# Swapping side chains on a minibinder for a response regulatory domain-containing protein

Our target is a response regulatory domain-containing protein.

Target sequence: MPKILLVGQDVRLLGTRAAVLRKTRAQVNYCLGSQAVGRVKSERPDLVVLCHSLLEGEAESIADDIRKCCKTTKVLMVLSEAGTEFPLQDGKFDAICLSRPDRLIACAKGLLGGPLPHCVQGMKGNGEATLAP

Starting binder: MSKELEKEFEKEVDELEEELIKNGLLTGGISEKEAIKKVKEEGKELAGLDKKVLKYFIKVLIKFYSGVPLSETELEILWNIAWLILINKQ

In silico complex, binder last:
């Protein structure tokens, strides 16, 4: 069973966003940003989902630390609906998506190698479009 | 969804309404009673979620249908709620 660690700053939003992610049938836990690297080391999740509520630069720092300690963990960055264009940065995030539940589910499944690993890549055909319209 | 889960959900809605009235966030007036009915009807698809998460959803739904202003975080929670309700009806 895939393991997802959801990371953000608001426990209520984290809990409700975890309910959305559980539709992937993954085991979903959540924590605050300050706990993320320690939780990755102890839990070894398959996917870490970083929420837009994290402080400026915090998501990038967490992603860097995860890459150093757990190379098999995929990292998904979630943007607010206002964050429209965000180019995939070299090696920091495996994917970037909007916070819409349908987009979040599709991206998470793709990174976990689920039923639609490449089927949702209609916008990924050129390798530059990481957000599906 | 089972009738037992629906009854537990409705009980949770009633308990949270009472909590909100006790805390001064609702008055218990007629328009709020209509909002509670709407929450029970529209929110029943959420029955069976973890109780702590469900508590947050129900509170946001009660505020939404009662016309109480929602914060930006609560609006995001409402979006998640709407999606979960939609997907569970399919």
């Amino acid at each position: 069973m895939p393991k997802i660690l959801l990371v953000g700053q608001d426990v209520r939003l984290l809990g409700t966003r975890a309910a959305v992610l559980r539709k992937t049938r993954a085991q979903v836990n959540y924590c605050l940003g300050s706990q993320a690297v320690g939780r990755v080391k102890s839990e070894r999740p398959d996917l870490v989902v970083l929420c837009h509520s994290l402080l400026e630069g915090e998501a990038e720092s967490i992603a860097d630390d995860i890459r150093k300690c757990c190379k098999t963990t995929k990292v998904l960055m979630v943007l607010s609906e206002a964050g429209t264009e965000f180019p995939l940065q070299d090696g920091k995030f495996d994917a970037i998506c909007l916070s819409r539940p349908d987009r979040l589910i599709a991206c998470a499944k793709g990174l976990l190698g689920g039923p639609l690993p490449h089927c949702v890549q209609g916008m990924k055909g050129n390798g530059e479009a990481t957000l599906a319209p | 969804m089972s009738k037992e889960l629906e009854k537990e959900f409705e009980k949770e809605v009633d308990e949270l309404e009472e909590e909100l009235i006790k805390n001064g966030l609702l008055t218990g007036g007629i328009s709020e009673k209509e909002a509670i009915k709407k929450v029970k009807e529209e929110g029943k698809e959420l029955a069976g979620l973890d109780k702590k998460v469900l508590k947050y959803f129900i509170k946001v739904l009660i505020k939404f249908y009662s016309g109480v202003p929602l914060s930006e975080t609560e609006l995001e929670i409402l979006w998640n709620i709407a999606w979960l309700i939609l997907i569970n009806k399919q």

Every structure and binding effect we discuss is computed, and none is measured.

## 1. Positions 56, 73 and 83

Swapping tyrosine 56 to glutamate, threonine 73 to isoleucine and tryptophan 83 to tyrosine produces tighter predicted binding than the starting design, our first baseline. On helix 3, Glu56 still lies against the target's positively charged Arg12, now offering an opposite charge. On helix 4, Ile73 settles onto target Leu13, which threonine only grazed, and Tyr83 trades target Lys23 for Asp102. We can't divide the credit, and all three enter the baseline.

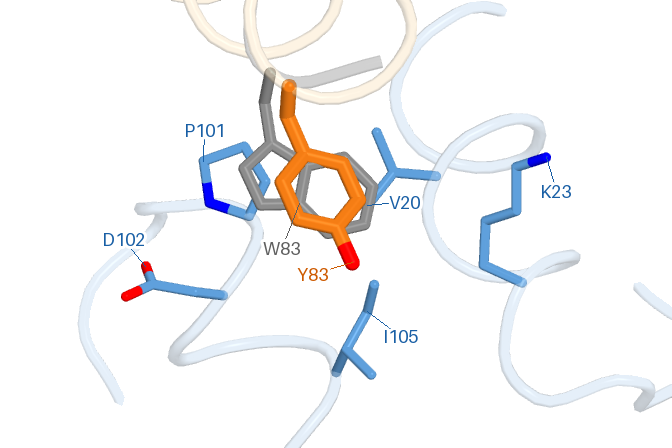
Tryptophan 83 to tyrosine, with the old side chain gray, the new one orange, and target Val20, Lys23, Pro101, Asp102 and Ile105 blue. Only one of the repeated predictions is pictured each time, with dashes for its possible hydrogen bonds; the discussion ignores those that don't recur across predictions.

## 2. Positions 73 and 76

It seems that isoleucine 73 to valine with glutamate 76 to methionine is inconsequential for predicted binding. Val73 shifts from target Leu13 to Asp10. Met76 gives up a salt bridge to target Arg17 and hydrogen bonds to His52 and Ser99, but rests against Leu13 and His52. Perhaps packing compensates for the polar bonds. The baseline stays.

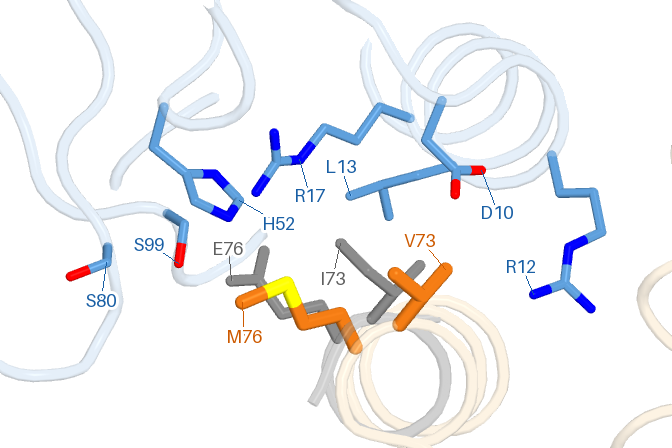
Glutamate 76 to methionine and isoleucine 73 to valine, near target Asp10, Leu13, Arg17, His52 and Ser99.

## 3. Positions 56 and 84

If we change glutamate 56 to aspartate and leucine 84 to phenylalanine, binding is likely to be poorer. The shorter Asp56 still reaches target Arg12. Phe84, on helix 4, keeps target Ala19 and Lys23 but loses Val20, and the binder's Glu76 loses its hydrogen bond to target His52. Either swap could be responsible.

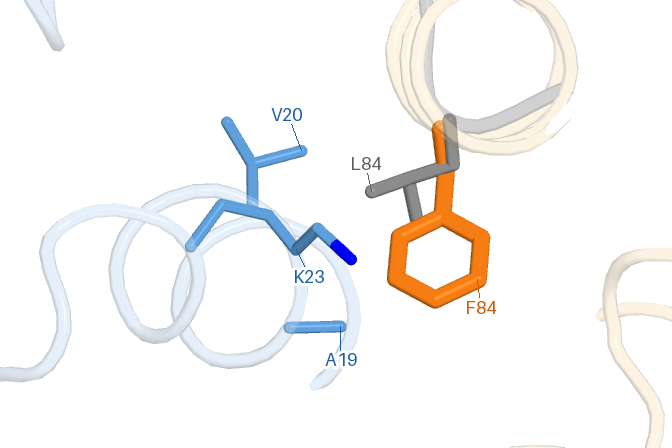
Leucine 84 to phenylalanine, beside target Ala19, Val20 and Lys23.

## 4. Positions 49 and 52

Now leucine 49 to lysine and lysine 52 to arginine: a predicted loss in affinity. Neither position, one in a loop and one on helix 3, touches the target steadily before or after. The binder's Asn88 loses its hydrogen bond to target Lys23, but the contacts don't tell us why.

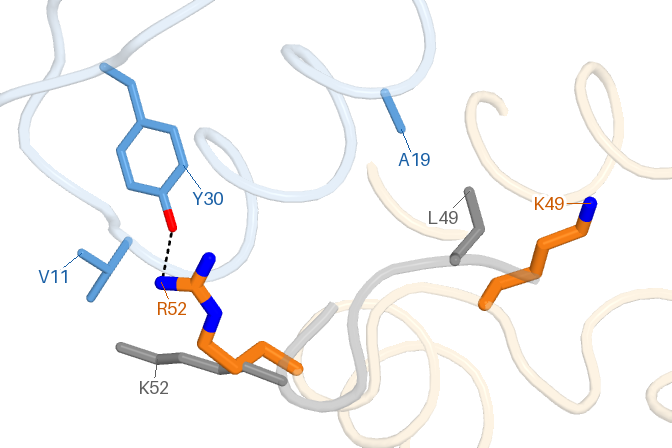
Leucine 49 to lysine and lysine 52 to arginine, with target Val11, Ala19 and Tyr30.

## 5. Positions 56, 76 and 84

If we swap glutamate 56 to glutamine, glutamate 76 to proline and leucine 84 to tyrosine, we expect the binder to hold the target far less strongly. This mutant cannot be placed reliably, so we have no new contacts to read. Proline is a natural suspect, since it could distort helix 4 while removing the salt bridge to target Arg17.

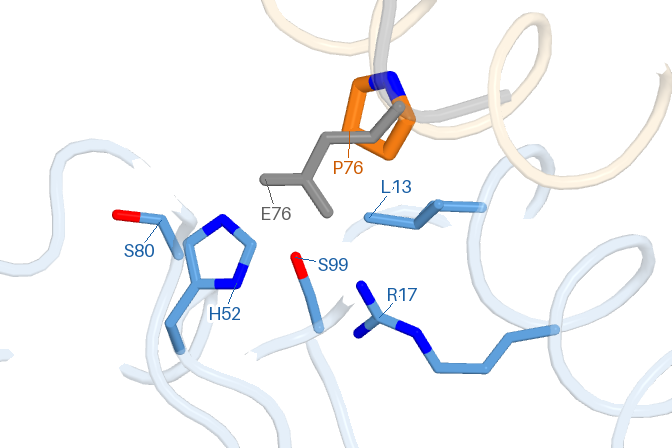
Glutamate 76 to proline, overlaid on the earlier design's pose, near target Leu13, Arg17, His52 and Ser99.

## 6. Positions 77, 83 and 88

The predicted effect of isoleucine 77 to serine, tyrosine 83 to arginine and asparagine 88 to alanine is a large reduction in binding, with no dependable pose. In the baseline, Ile77 covers target Arg12, Leu13 and Thr16, while Tyr83 meets a largely nonpolar patch. A small polar group and a charged one plausibly suit neither site, and alanine cannot reproduce Asn88's bond to target Lys23.

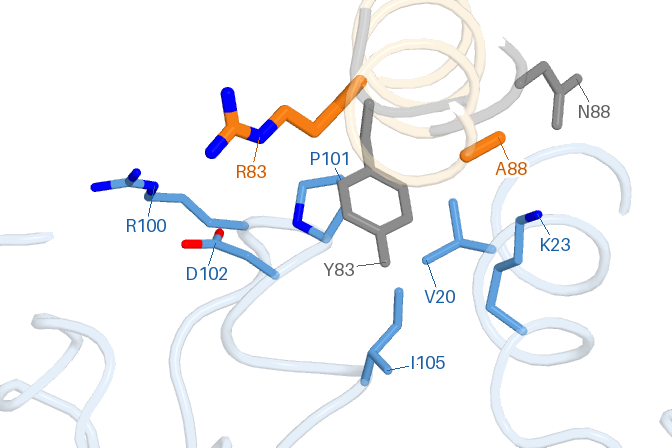
Tyrosine 83 to arginine and asparagine 88 to alanine, with target Val20, Lys23, Pro101 and Ile105.

## 7. Positions 52 and 88

Swapping lysine 52 to histidine and asparagine 88 to histidine produces looser modelled binding than the baseline. The binder's new His52 hydrogen-bonds to target Tyr30, but His88 lets go of target Lys23, and the binder's Trp79 leaves target Glu81. The new bond apparently doesn't cover the losses.

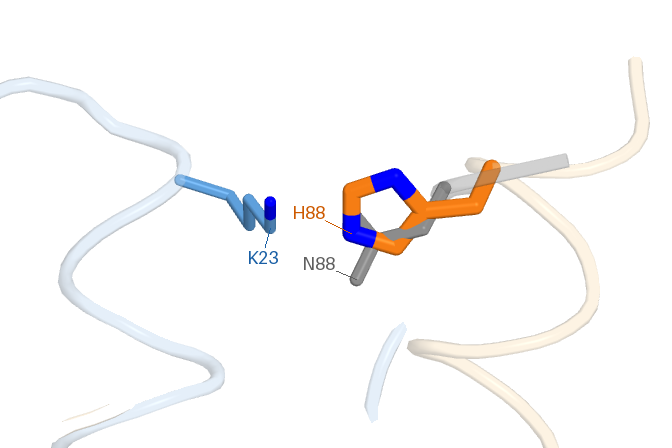
Asparagine 88 to histidine, with target Lys23.

## 8. Positions 72 and 84

It seems that glutamate 72 to phenylalanine with leucine 84 to aspartate is strongly unfavorable to predicted binding, and the mutant's placement is uncertain. Glu72, on helix 4, only brushes target Ser80, whereas Leu84 covers target Ala19, Val20 and Lys23. Putting a charge against the first two may be costly, though the swaps aren't separated.

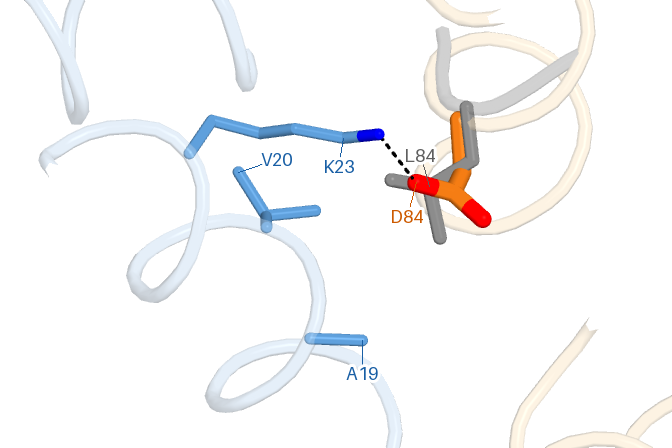
Leucine 84 to aspartate, beside target Ala19, Val20 and Lys23.

## 9. Positions 56, 57 and 72

If we change glutamate 56 to valine, phenylalanine 57 to arginine and glutamate 72 to glutamine, binding is likely to be much poorer. No trustworthy pose emerges. We remove the acid beside target Arg12 and replace the ring on target Thr16 with a positive charge, which this arginine-rich surface may repel.

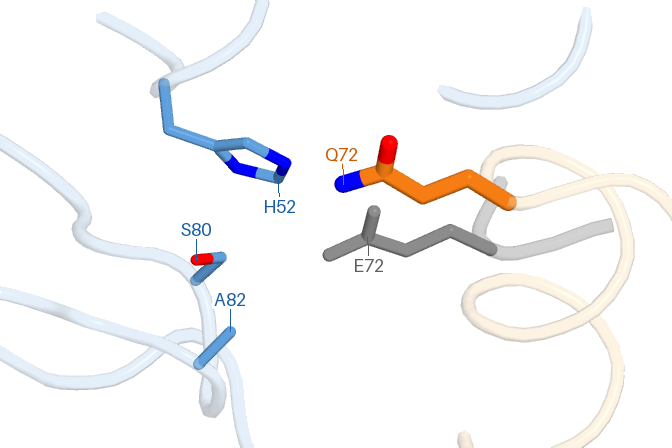
Glutamate 72 to glutamine, superimposed on the earlier design's pose, with target His52, Ser80 and Ala82.

## 10. Positions 57 and 76

Next, phenylalanine 57 to leucine and glutamate 76 to tyrosine: a large predicted loss in affinity, without a settled pose. Methionine was tolerated at 76 in mutant 2, so losing the acid is probably not the whole story. A rigid ring may fit poorly near target Leu13 and His52, or leucine may cover target Thr16 less well.

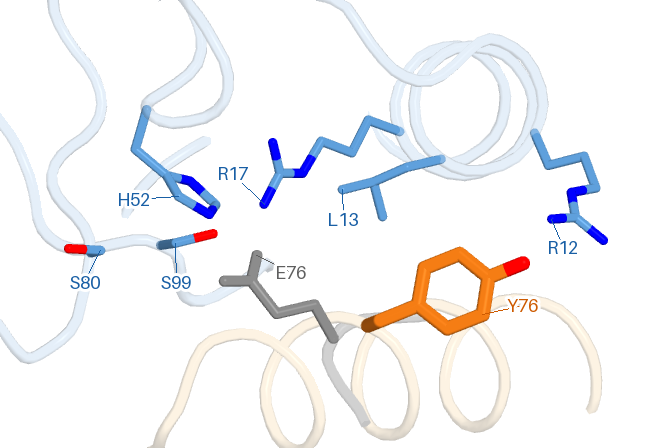
Glutamate 76 to tyrosine, among target Leu13, Arg17, His52 and Ser99.

## 11. Positions 53, 76 and 80

If we swap valine 53 to serine, glutamate 76 to isoleucine and asparagine 80 to tyrosine, the binder is predicted to bind far less strongly, and we can't tell where it sits. In the baseline, Val53 on helix 3 rests on target Gly15 and Thr16, and Asn80 on helix 4 hydrogen-bonds to Thr16. Serine offers less nonpolar surface, isoleucine cannot pair with target Arg17, and tyrosine may be too large.

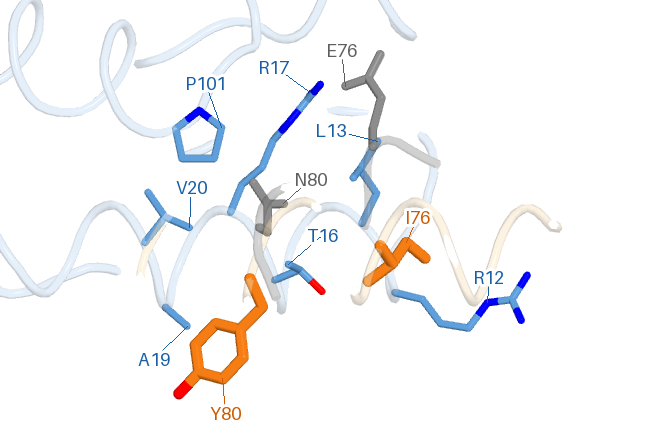
Asparagine 80 to tyrosine and glutamate 76 to isoleucine, near target Leu13, Thr16, Arg17 and Val20.

## 12. Positions 56 and 72

The computed effect of glutamate 56 to methionine and glutamate 72 to aspartate is a reduction in binding. Met56 still lies along target Arg12 but offers no opposite charge, which may matter. Asp72 loses even the light touch on target Ser80, and the binder's Val53 comes off target Thr16.

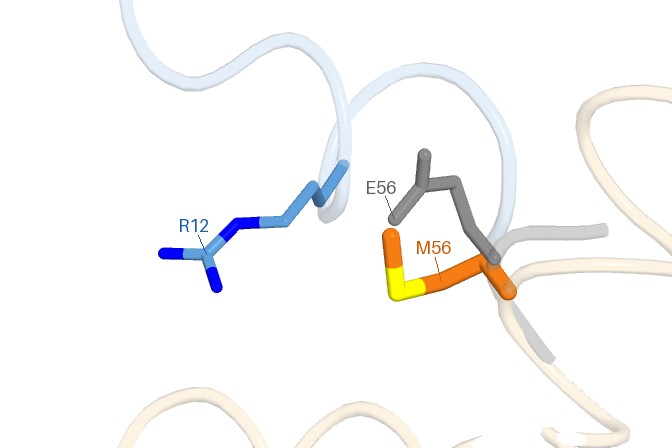
Glutamate 56 to methionine, beside target Arg12.

## 13. Positions 56 and 74

Swapping glutamate 56 to tyrosine and glutamate 74 to glutamine produces looser predicted binding. Tyr56 touches and hydrogen-bonds to target Arg12, but Gln74, on helix 4, loses its salt bridge to that arginine. The binder gains contacts near its N-terminus and sheds others at Phe57, Glu76 and Trp79. Removing both acids from Arg12 is a plausible cause.

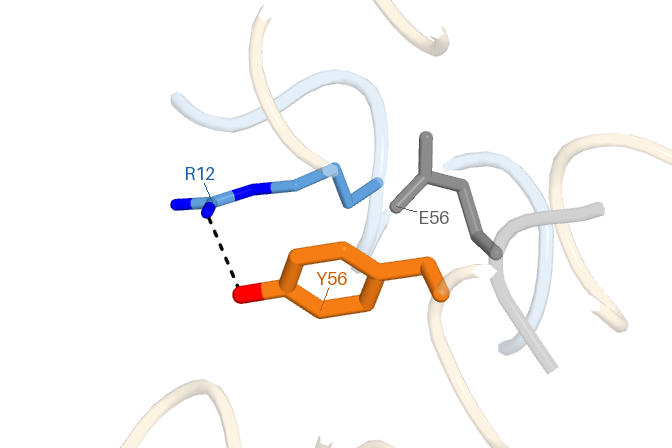
Glutamate 56 to tyrosine, beside target Arg12.

## 14. Positions 57, 73 and 74

It seems that phenylalanine 57 to histidine, isoleucine 73 to methionine and glutamate 74 to aspartate are together very unfavorable to predicted binding. The swaps alter the side chains facing target Thr16, Leu13 and Arg12, respectively. With no reliable pose, the contacts can't single out a cause.

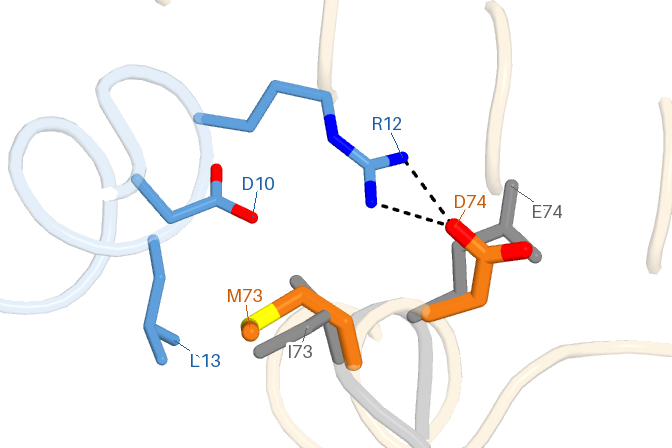
Isoleucine 73 to methionine and glutamate 74 to aspartate, with target Asp10, Arg12 and Leu13.

## 15. Positions 74 and 84

If we change glutamate 74 to aspartate and leucine 84 to phenylalanine, binding is likely to be better. Asp74 keeps the salt bridge to target Arg12, and the binder's Glu56 now forms one too. Phe84 covers target Ala19 and Val20, releasing Lys23, while the binder's Val53 moves from target Thr16 to Ala19.

Notice that each swap has appeared in a losing mutant, so context seems to matter: Phe84 held Val20 here but missed it in mutant 3. Both join the baseline.

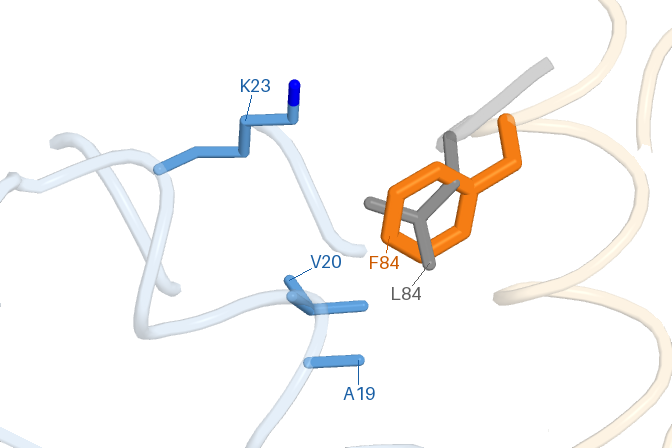
Leucine 84 to phenylalanine, with target Ala19, Val20 and Lys23.

## 16. Positions 57, 77 and 84

Now phenylalanine 57 to leucine, isoleucine 77 to methionine and phenylalanine 84 to histidine: a steep predicted loss in affinity, with no credible placement. All three reshape nonpolar contacts along the target helix running from Arg12 to Val20. Every mutant replacing Phe57 has fared this way, though always with other swaps alongside.

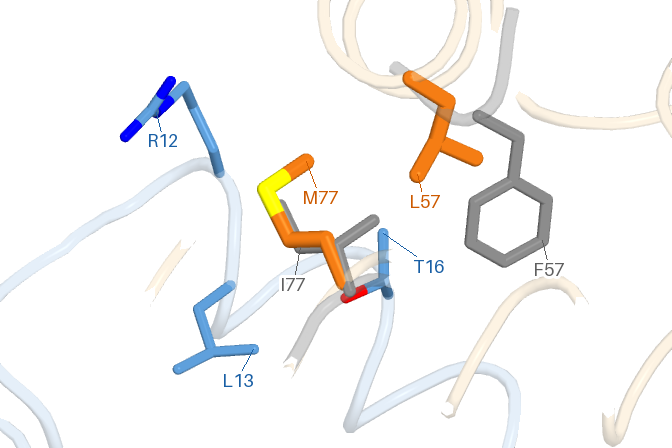
Isoleucine 77 to methionine and phenylalanine 57 to leucine, against target Arg12, Leu13 and Thr16.

## 17. Positions 64 and 80

If we swap phenylalanine 64 to tyrosine and asparagine 80 to histidine, we expect the binder to hold the target more strongly. His80 preserves the hydrogen bond to target Thr16 and the contact with Val20, and its ring adds packing against Thr16 and Arg17. The binder's Ile77 also regains Thr16. Position 64, on helix 3, makes no steady contact either way, so His80 is the likelier contributor, though it isn't tested alone. We carry both forward.

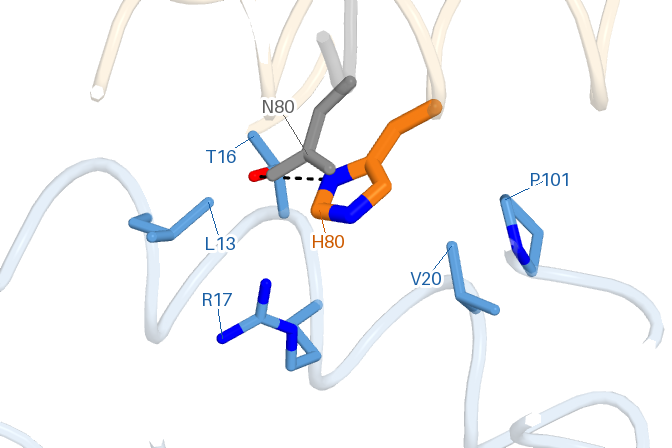
Asparagine 80 to histidine, near target Thr16, Arg17 and Val20.

## 18. Positions 61, 75 and 86

The predicted effect of leucine 61 to isoleucine, leucine 75 to asparagine and leucine 86 to asparagine is a reduction in binding. None of these leucines touches the target steadily. Ile61 now meets target Leu131, Asn75 grazes target Ala129, and Asn86 stays clear. The contacts don't explain the drop, but two asparagines may weaken helix 4.

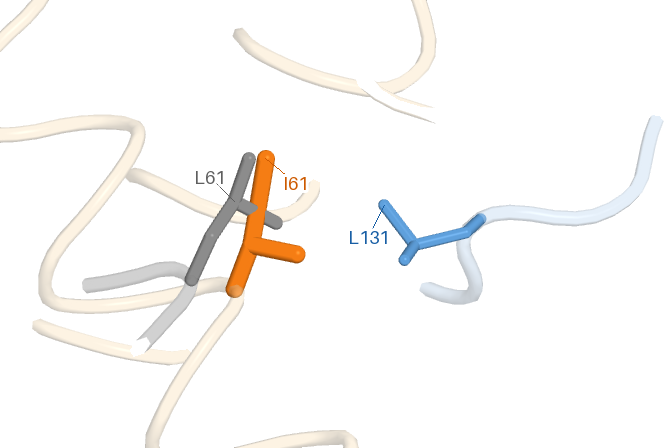
Leucine 61 to isoleucine, with target Leu131.

## What this target wants

Our best design is mutant 17, combining the swaps of mutants 1, 15 and 17. It is predicted to bind far better than the start, with a confidently modelled interface.

Final binder: MSKELEKEFEKEVDELEEELIKNGLLTGGISEKEAIKKVKEEGKELAGLDKKVLKEFIKVLIKYYSGVPLSEIDLEILWHIAYFILINKQ

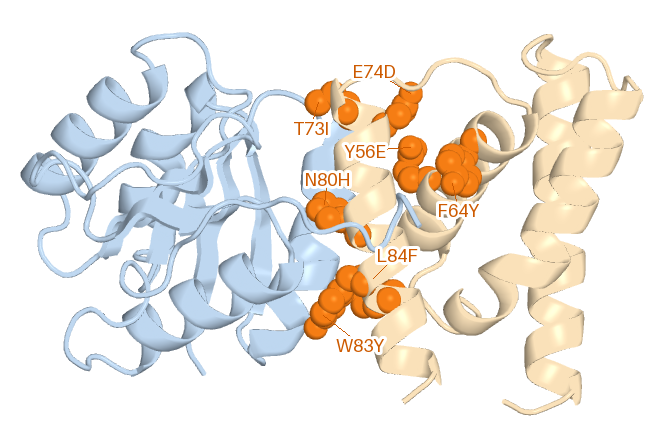
The final complex, with the target pale blue, the binder pale orange, and side chains that differ from the start as orange spheres.

The predictions favor a binder that lays helices 3 and 4 against the target's Arg12 to Lys23 helix. They favor acids at binder positions 56 and 74, both pairing with target Arg12. Glu76 pairs with target Arg17, although methionine is tolerated there alongside Val73.

Around those charges, they favor nonpolar packing: Ile73 and Ile77 on target Leu13, Phe57 on Thr16, Val53 on Ala19, and Phe84 on Ala19 and Val20. At binder position 80, histidine offers a compact ring that also hydrogen-bonds to target Thr16. Aromatic side chains complete the interface, with Trp79 on target Arg100 and Leu131, and Tyr83 on Lys23, Pro101 and Ile105.

What should we avoid? Since the swaps come in groups, these are inferences, but the predictions argue against stripping the acids from target Arg12, replacing the binder's Phe57, putting charged or small polar groups at 77, 83 or 84, and placing proline, tyrosine or isoleucine at 76. Even swaps at positions with no steady target contact can lower predicted affinity.